# Notebook: a three-helix minibinder on a TROVE domain-containing protein

The surface covered here is strongly basic, with a greasy seam through it. Two stretches of target helix supply Phe22, Arg23, Leu26, Ala27, Met34 and Asp35 on one side, and Arg122, Val125, Arg126, Arg129 and Lys130 on the other. A loop between Ala27 and Met34 adds Ser29, Ser31, Ile32 and Arg33. The target is a TROVE domain-containing protein from Bacteroidales, and the sequence used may be one domain of it.

Target sequence: MKNFGSTVSFTRERNADIMRVFRQKLAESQSIRMDDICRQVADSPSSRFWVSAERAAVVISAMEAGRALPCLTKMKQEMFNEIFKRYKQLRLIHPEESLLNLVAVIVNQPAPKFYFTPRTVREFVRRIRKGWYDRAQHSKPNLQNPADSPKNPYGPQ

The binder is a 66-residue minibinder with three helices. In the starting model, helix 1 lay along the seam, with Met3, Ile9, Leu13 and Met14 on the greasy residues and Glu7, Glu11 and Glu15 paired with basic ones. Helix 3 reached the loop through Asp53 and His56.

Starting binder sequence: NDMEDKEKIAEILMELQEVVKTKDTGDKEKNKRSLEKAKKLIKKVDFKKHKEDKKHIEFLLSLIKQ

All structures here were computed, and each effect on binding is a computational call drawn from how a structure prediction model scored the interface, not a measurement. Every round edited the current lead, and edits were carried forward only when the result was predicted to bind better.

## Round 1: p.Glu7Ala

Predicted binding of the target by this binder after p.Glu7Ala deteriorated, so the current lead stayed as it was. Glu7, on helix 1, had formed a salt bridge with target Arg23, and its backbone had hydrogen-bonded to target Arg129. Ala7 kept neither and touched only target Trp132. Nearby, binder Lys6 lost its hydrogen bond to the backbone of target Leu26. The likely reason is that alanine has no charge to offer an arginine.

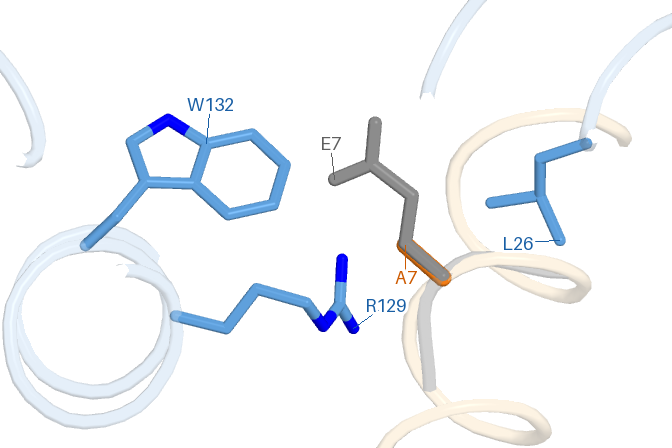
Close-up of p.Glu7Ala, with the old side chain gray, the new one orange and target residues Leu26, Arg129 and Trp132 blue; the old binder is laid onto the new pose. Dashes in these pictures mark polar contacts in a single prediction; the discussion ignores those that don't recur across predictions.

## Round 2: p.His56Gln

Mutation: p.His56Gln | predicted binding call: improved relative to the current lead. The edit was kept. His56, on helix 3, had hydrogen-bonded to target Arg33 and rested against it. Gln56 still rested against Arg33, but its side chain now hydrogen-bonded to the backbone of target Ile32. Glutamine is polar and uncharged, which probably suits an exposed stretch of loop backbone beside an arginine.

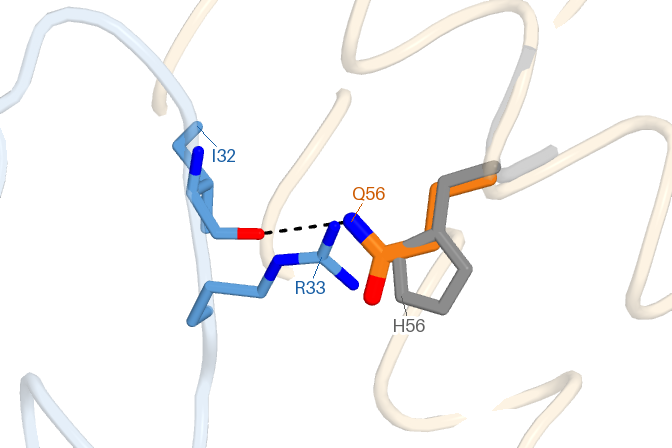
Close-up of p.His56Gln with target residues Ile32 and Arg33.

## Round 3: p.Gln17Glu with p.Asp53Leu

Summary for p.Gln17Glu plus p.Asp53Leu: a large predicted setback, and neither edit was kept. Gln17, on helix 1, had hydrogen-bonded to target Arg122. Asp53, on helix 3, had touched target Ser31 and Ile32 and hydrogen-bonded to the backbone of Ile32. With both changed, the model no longer placed the binder reliably, so no new contacts could be read. Leucine cannot replace aspartate's hydrogen bond, which may have contributed, but this round alone could not divide the blame.

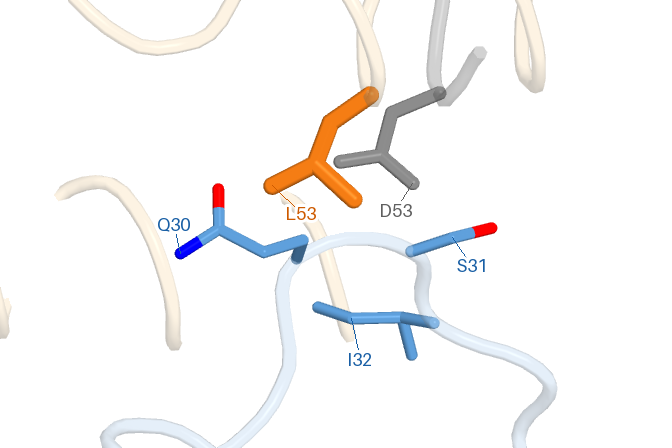
Close-up of p.Asp53Leu with target residues Gln30, Ser31 and Ile32.

## Round 4: p.Asp53Thr

Binding of the target by this binder after p.Asp53Thr was predicted to have deteriorated, and Asp53 was retained. Thr53 made only marginal contact with target Ser31 and Ile32, and the hydrogen bond to the backbone of Ile32 was gone. Binder Glu7 gained a contact with target Leu26 and Met14 one with Arg129, while Lys6 lost its hydrogen bond to the backbone of Leu26. Threonine is polar but shorter and uncharged, and it apparently could not do aspartate's work at the loop.

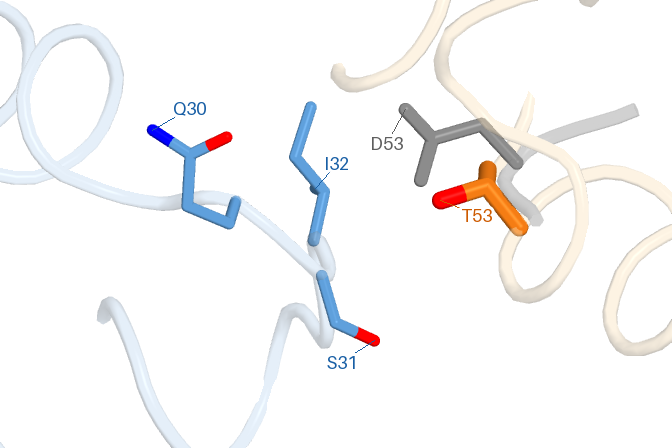
Close-up of p.Asp53Thr with target residues Gln30, Ser31 and Ile32.

## Round 5: p.Ala10Thr with p.Gln56Glu

Mutation: p.Ala10Thr with p.Gln56Glu | predicted binding call: much weakened relative to the current lead. Both edits were dropped. Ala10, on helix 1, had sat against target Leu26; Thr10 instead touched target Phe22, Met34 and Arg129. On helix 3, Glu56 held no lasting contact, losing both the hydrogen bond to the Ile32 backbone and the contact with Arg33. Binder Leu13 also came away from target Met34. The lost loop contacts fit the direction of the result, but the two edits were not separated, and a glutamate might have been expected to favor nearby Arg33.

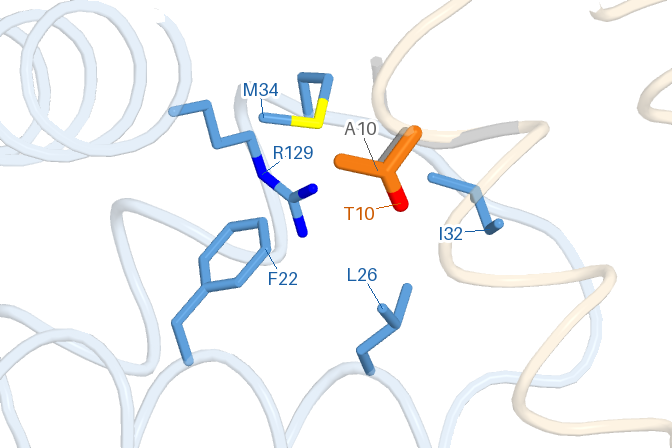
Close-up of p.Ala10Thr with target residues Phe22, Leu26, Ile32, Met34 and Arg129.

## Round 6: p.Gln56Gly

Summary for p.Gln56Gly: a predicted setback, so Gln56 remained in the current lead. Glycine has no side chain, and position 56 accordingly lost its hydrogen bond to the backbone of target Ile32 and its contact with target Arg33. Nothing replaced them. The simplest inference is that the glutamine side chain had been contributing to the hold on the loop.

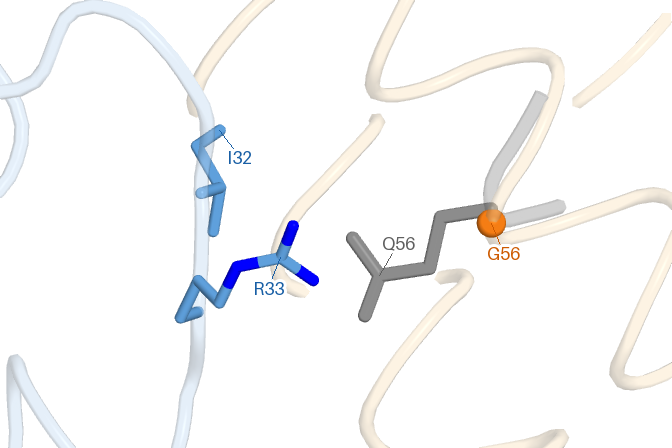
Close-up of p.Gln56Gly with target residues Ile32 and Arg33.

## Round 7: p.Glu7Arg with p.Lys37Ser

Binding of the target by this binder after p.Glu7Arg and p.Lys37Ser was predicted to have deteriorated badly, and neither edit was carried forward. In the current lead, Glu7 bridged target Arg23 and Arg129, and its backbone hydrogen-bonded to Arg129. Lys37, on helix 2, had no steady contact. The edited complex had no dependable placement. An arginine at position 7 would bring positive charge towards two target arginines, so repulsion is a plausible cause, though the pair was never split.

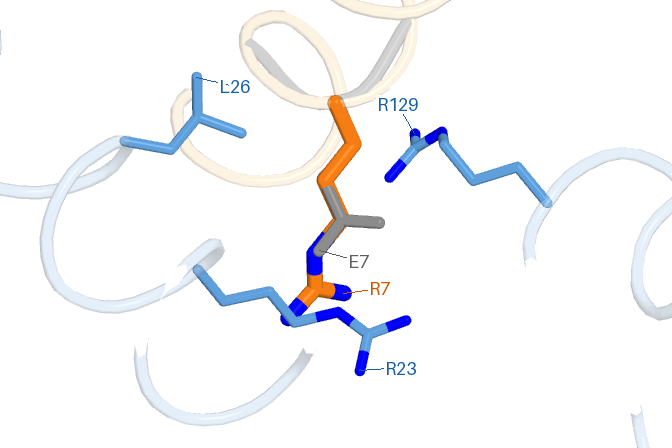
Close-up of p.Glu7Arg, laid onto the earlier design's pose, with target residues Arg23, Leu26 and Arg129.

## Round 8: p.Asp53Leu

Mutation: p.Asp53Leu | predicted binding call: much weakened relative to the current lead. Asp53 stayed. Tested by itself, the leucine again left the model without a reliable placement, in place of an aspartate that touched target Ser31 and Ile32 and hydrogen-bonded to the Ile32 backbone. This showed that p.Asp53Leu was enough to produce a large predicted loss without any change at position 17. A greasy side chain that cannot hydrogen-bond seems a poor match for this polar contact.

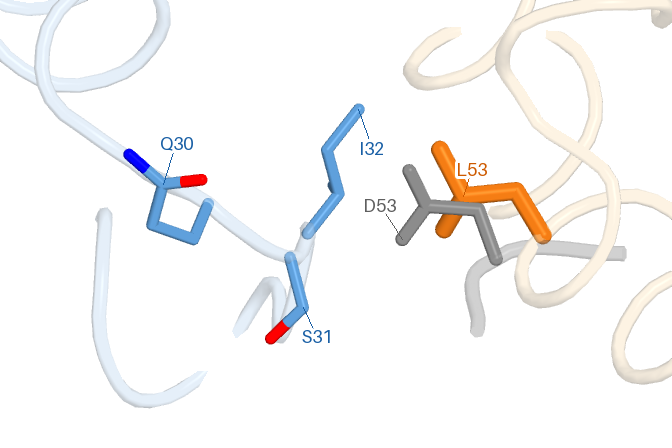
Close-up of p.Asp53Leu with target residues Gln30, Ser31 and Ile32.

## Round 9: p.Ala10Arg with p.Leu41Gln

Summary for p.Ala10Arg plus p.Leu41Gln: a large predicted setback, with both edits discarded. Ala10 had rested on target Leu26, while Leu41, on helix 2, had no steady target contact. The new complex could not be placed with confidence. A long, charged arginine is a drastic replacement for a small alanine against a leucine, but losing the greasy Leu41 could also have mattered, and the round did not distinguish them.

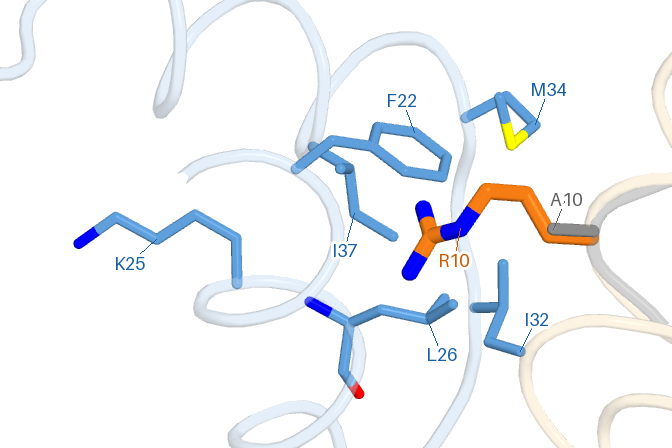
Close-up of p.Ala10Arg, laid onto the earlier design's pose, with target residues Phe22, Lys25, Leu26, Ile32, Met34 and Ile37.

## Round 10: p.Leu41Met

Binding of the target by this binder after p.Leu41Met was predicted to remain comparable, and Leu41 was retained. Neither side chain made a steady contact with the target. Swapping one greasy residue for another of similar size, away from the interface, would be expected to change little.

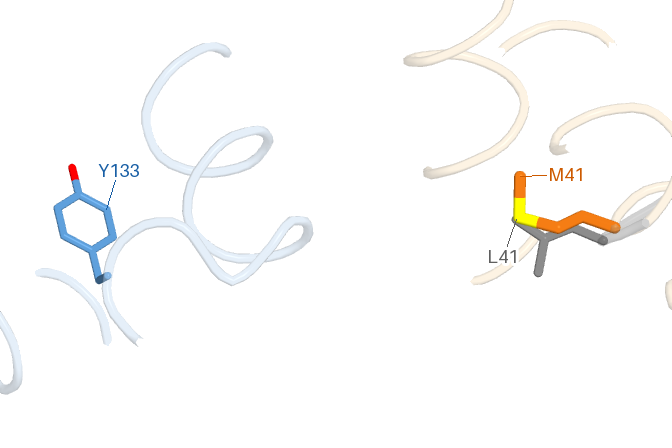
Close-up of p.Leu41Met with target residue Tyr133.

## Round 11: p.Gln17Glu

Mutation: p.Gln17Glu | predicted binding call: improved relative to the current lead. The edit was kept. On helix 1, the hydrogen bond from Gln17 to target Arg122 gave way to a salt bridge from Glu17 to the same arginine. The added negative charge probably suits this basic patch. Round 3 had included the same edit, but alongside p.Asp53Leu, which was predicted to be very damaging by itself.

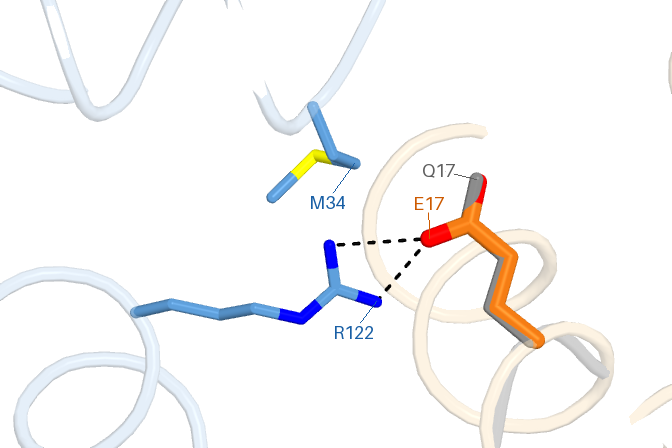
Close-up of p.Gln17Glu with target residues Met34 and Arg122.

## Round 12: p.Lys48Ser

Summary for p.Lys48Ser: a neutral change by prediction, so Lys48 stayed. This residue sits in a binder loop and had no steady target contact before or after the edit. With no partner to gain or lose, even the removal of a positive charge made little predicted difference.

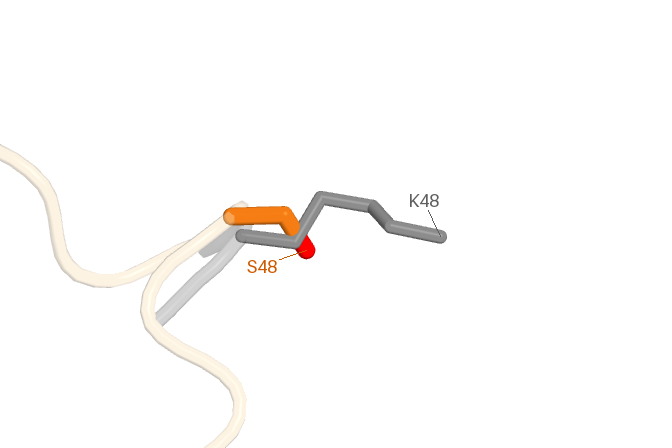
Close-up of p.Lys48Ser, with no target residue close enough to be drawn.

## Round 13: p.Ala10Ser with p.Phe59Asp

Binding of the target by this binder after p.Ala10Ser and p.Phe59Asp was predicted to have improved, and both edits were carried forward. Ser10 kept the contact with target Leu26 and added a hydrogen bond to target Arg129. Phe59, on helix 3, had no steady target contact, and neither did Asp59. Elsewhere, binder Glu11 gained contact with Arg129, Met14 with Arg122 and Glu52 with Ser31. Serine's small polar side chain offers a plausible reason, but the share owed to each edit is unknown.

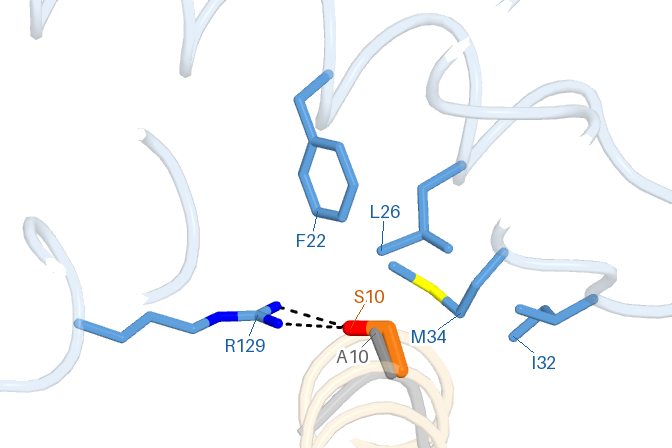
Close-up of p.Ala10Ser with target residues Phe22, Leu26, Ile32, Met34 and Arg129.

## Round 14: p.Glu7Trp

Mutation: p.Glu7Trp | predicted binding call: unchanged relative to the current lead. Glu7 was retained. Trp7 gave up the salt bridges to target Arg23 and Arg129 and the backbone hydrogen bond to Arg129. In exchange it touched target Met19, Phe22, Arg129, Gly155 and Pro156. Binder Met14 gained contact with Arg129, while Lys6 lost its hydrogen bond to the backbone of Leu26. Broad aromatic contact may have offset the lost charge pairing.

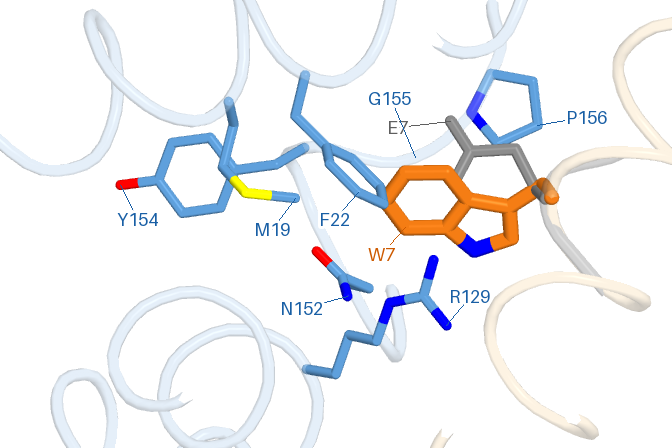
Close-up of p.Glu7Trp with target residues Met19, Phe22, Arg129, Asn152, Tyr154, Gly155 and Pro156.

## Round 15: p.Met14Leu

Summary for p.Met14Leu: a neutral change by prediction, so Met14 stayed. On helix 1, Met14 had touched target Met34, Arg122, Val125 and Arg126. Leu14 kept Met34 and Arg122 but lost the other two. Leucine is also greasy and of similar bulk, which may be why the smaller set of contacts cost little.

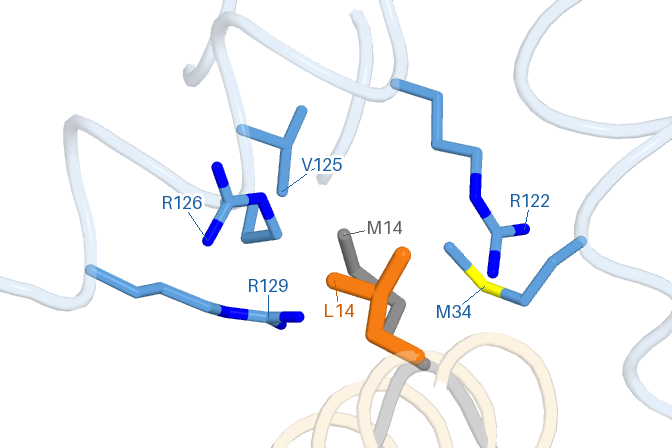
Close-up of p.Met14Leu with target residues Met34, Arg122, Val125, Arg126 and Arg129.

## Round 16: p.Leu13Met

Binding of the target by this binder after p.Leu13Met was predicted to have deteriorated badly, and Leu13 was retained. Leu13, on helix 1, had touched target Ile32 and Met34; Met13 kept only Ile32. On helix 3, Glu52 lost its contact with target Ser31 and Gln56 its hydrogen bond to the Ile32 backbone, while binder Lys21 came near the like-charged Arg122. Both side chains are greasy, so polarity does not explain the result, and the contacts alone do not show why the drop was so large.

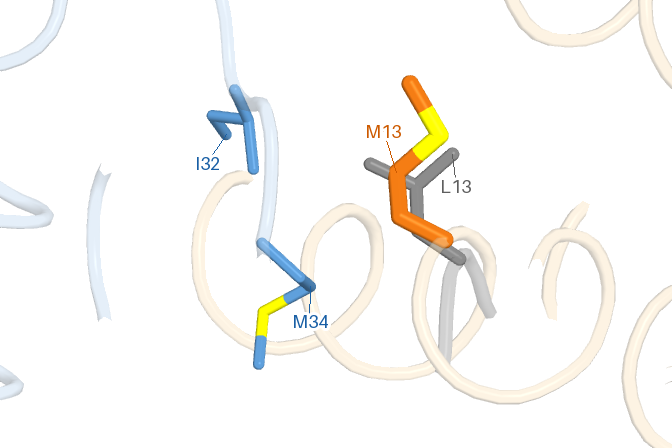
Close-up of p.Leu13Met with target residues Ile32 and Met34.

## Round 17: p.Asn1Ser

Mutation: p.Asn1Ser | predicted binding call: unchanged relative to the current lead. Asn1 stayed. It sits in the loop at the start of the binder, and neither it nor Ser1 had a steady target contact. One small polar residue replaced another away from the interface, so little change was expected.

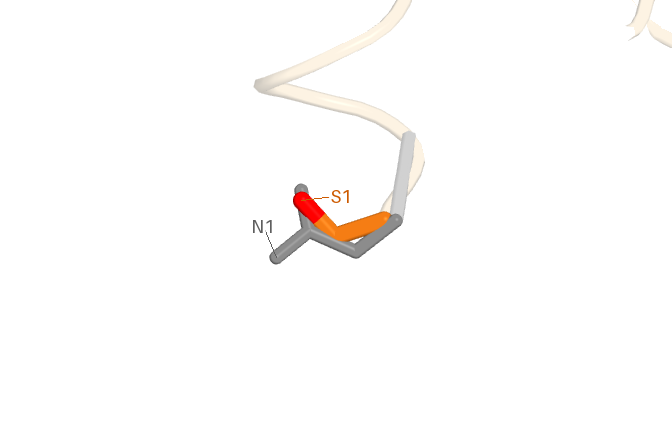
Close-up of p.Asn1Ser, with no target residue close enough to be drawn.

## The final design

The best design overall was the lead from round 13, carrying p.His56Gln, p.Gln17Glu, p.Ala10Ser and p.Phe59Asp. It was predicted to bind far better than the starting binder, and its interface was modelled with confidence.

Final binder sequence: NDMEDKEKISEILMELEEVVKTKDTGDKEKNKRSLEKAKKLIKKVDFKKHKEDKKQIEDLLSLIKQ

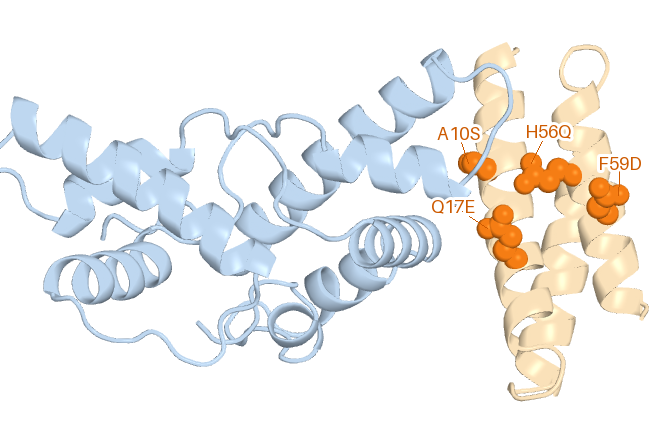
The whole final complex, with the target pale blue, the binder pale orange and the side chains that differ from the start shown as orange spheres.

## What this target wants from a binder

The predictions favored a first helix that combines greasy and acidic side chains. Leu13 belonged against Ile32 and Met34, and even methionine was predicted to be much worse there. Position 14 was more forgiving, accepting methionine or leucine.

Among the target's arginines, position 17 favored glutamate over glutamine, facing Arg122. Position 7 did well with glutamate, which pairs with Arg23 and Arg129, or with a broad tryptophan. Alanine was too little, and arginine is best avoided, though it was tried only alongside another edit. Position 10 appeared to favor a small residue, with serine in the best design; threonine and arginine appeared only in failing pairs, so that lesson is tentative.

At the target loop, aspartate at position 53 was the clearest requirement: threonine was predicted to be worse and leucine far worse. Position 56 favored glutamine, which can reach the Ile32 backbone, over histidine or glycine. Glutamate there remains doubtful because it was tested only in a pair.

Edits at positions 1, 41 and 48, away from the target, changed little when made alone. The predictions therefore favor spending effort on the acidic partners for the arginines, the greasy contact at Ile32 and Met34, and the polar grip on the loop.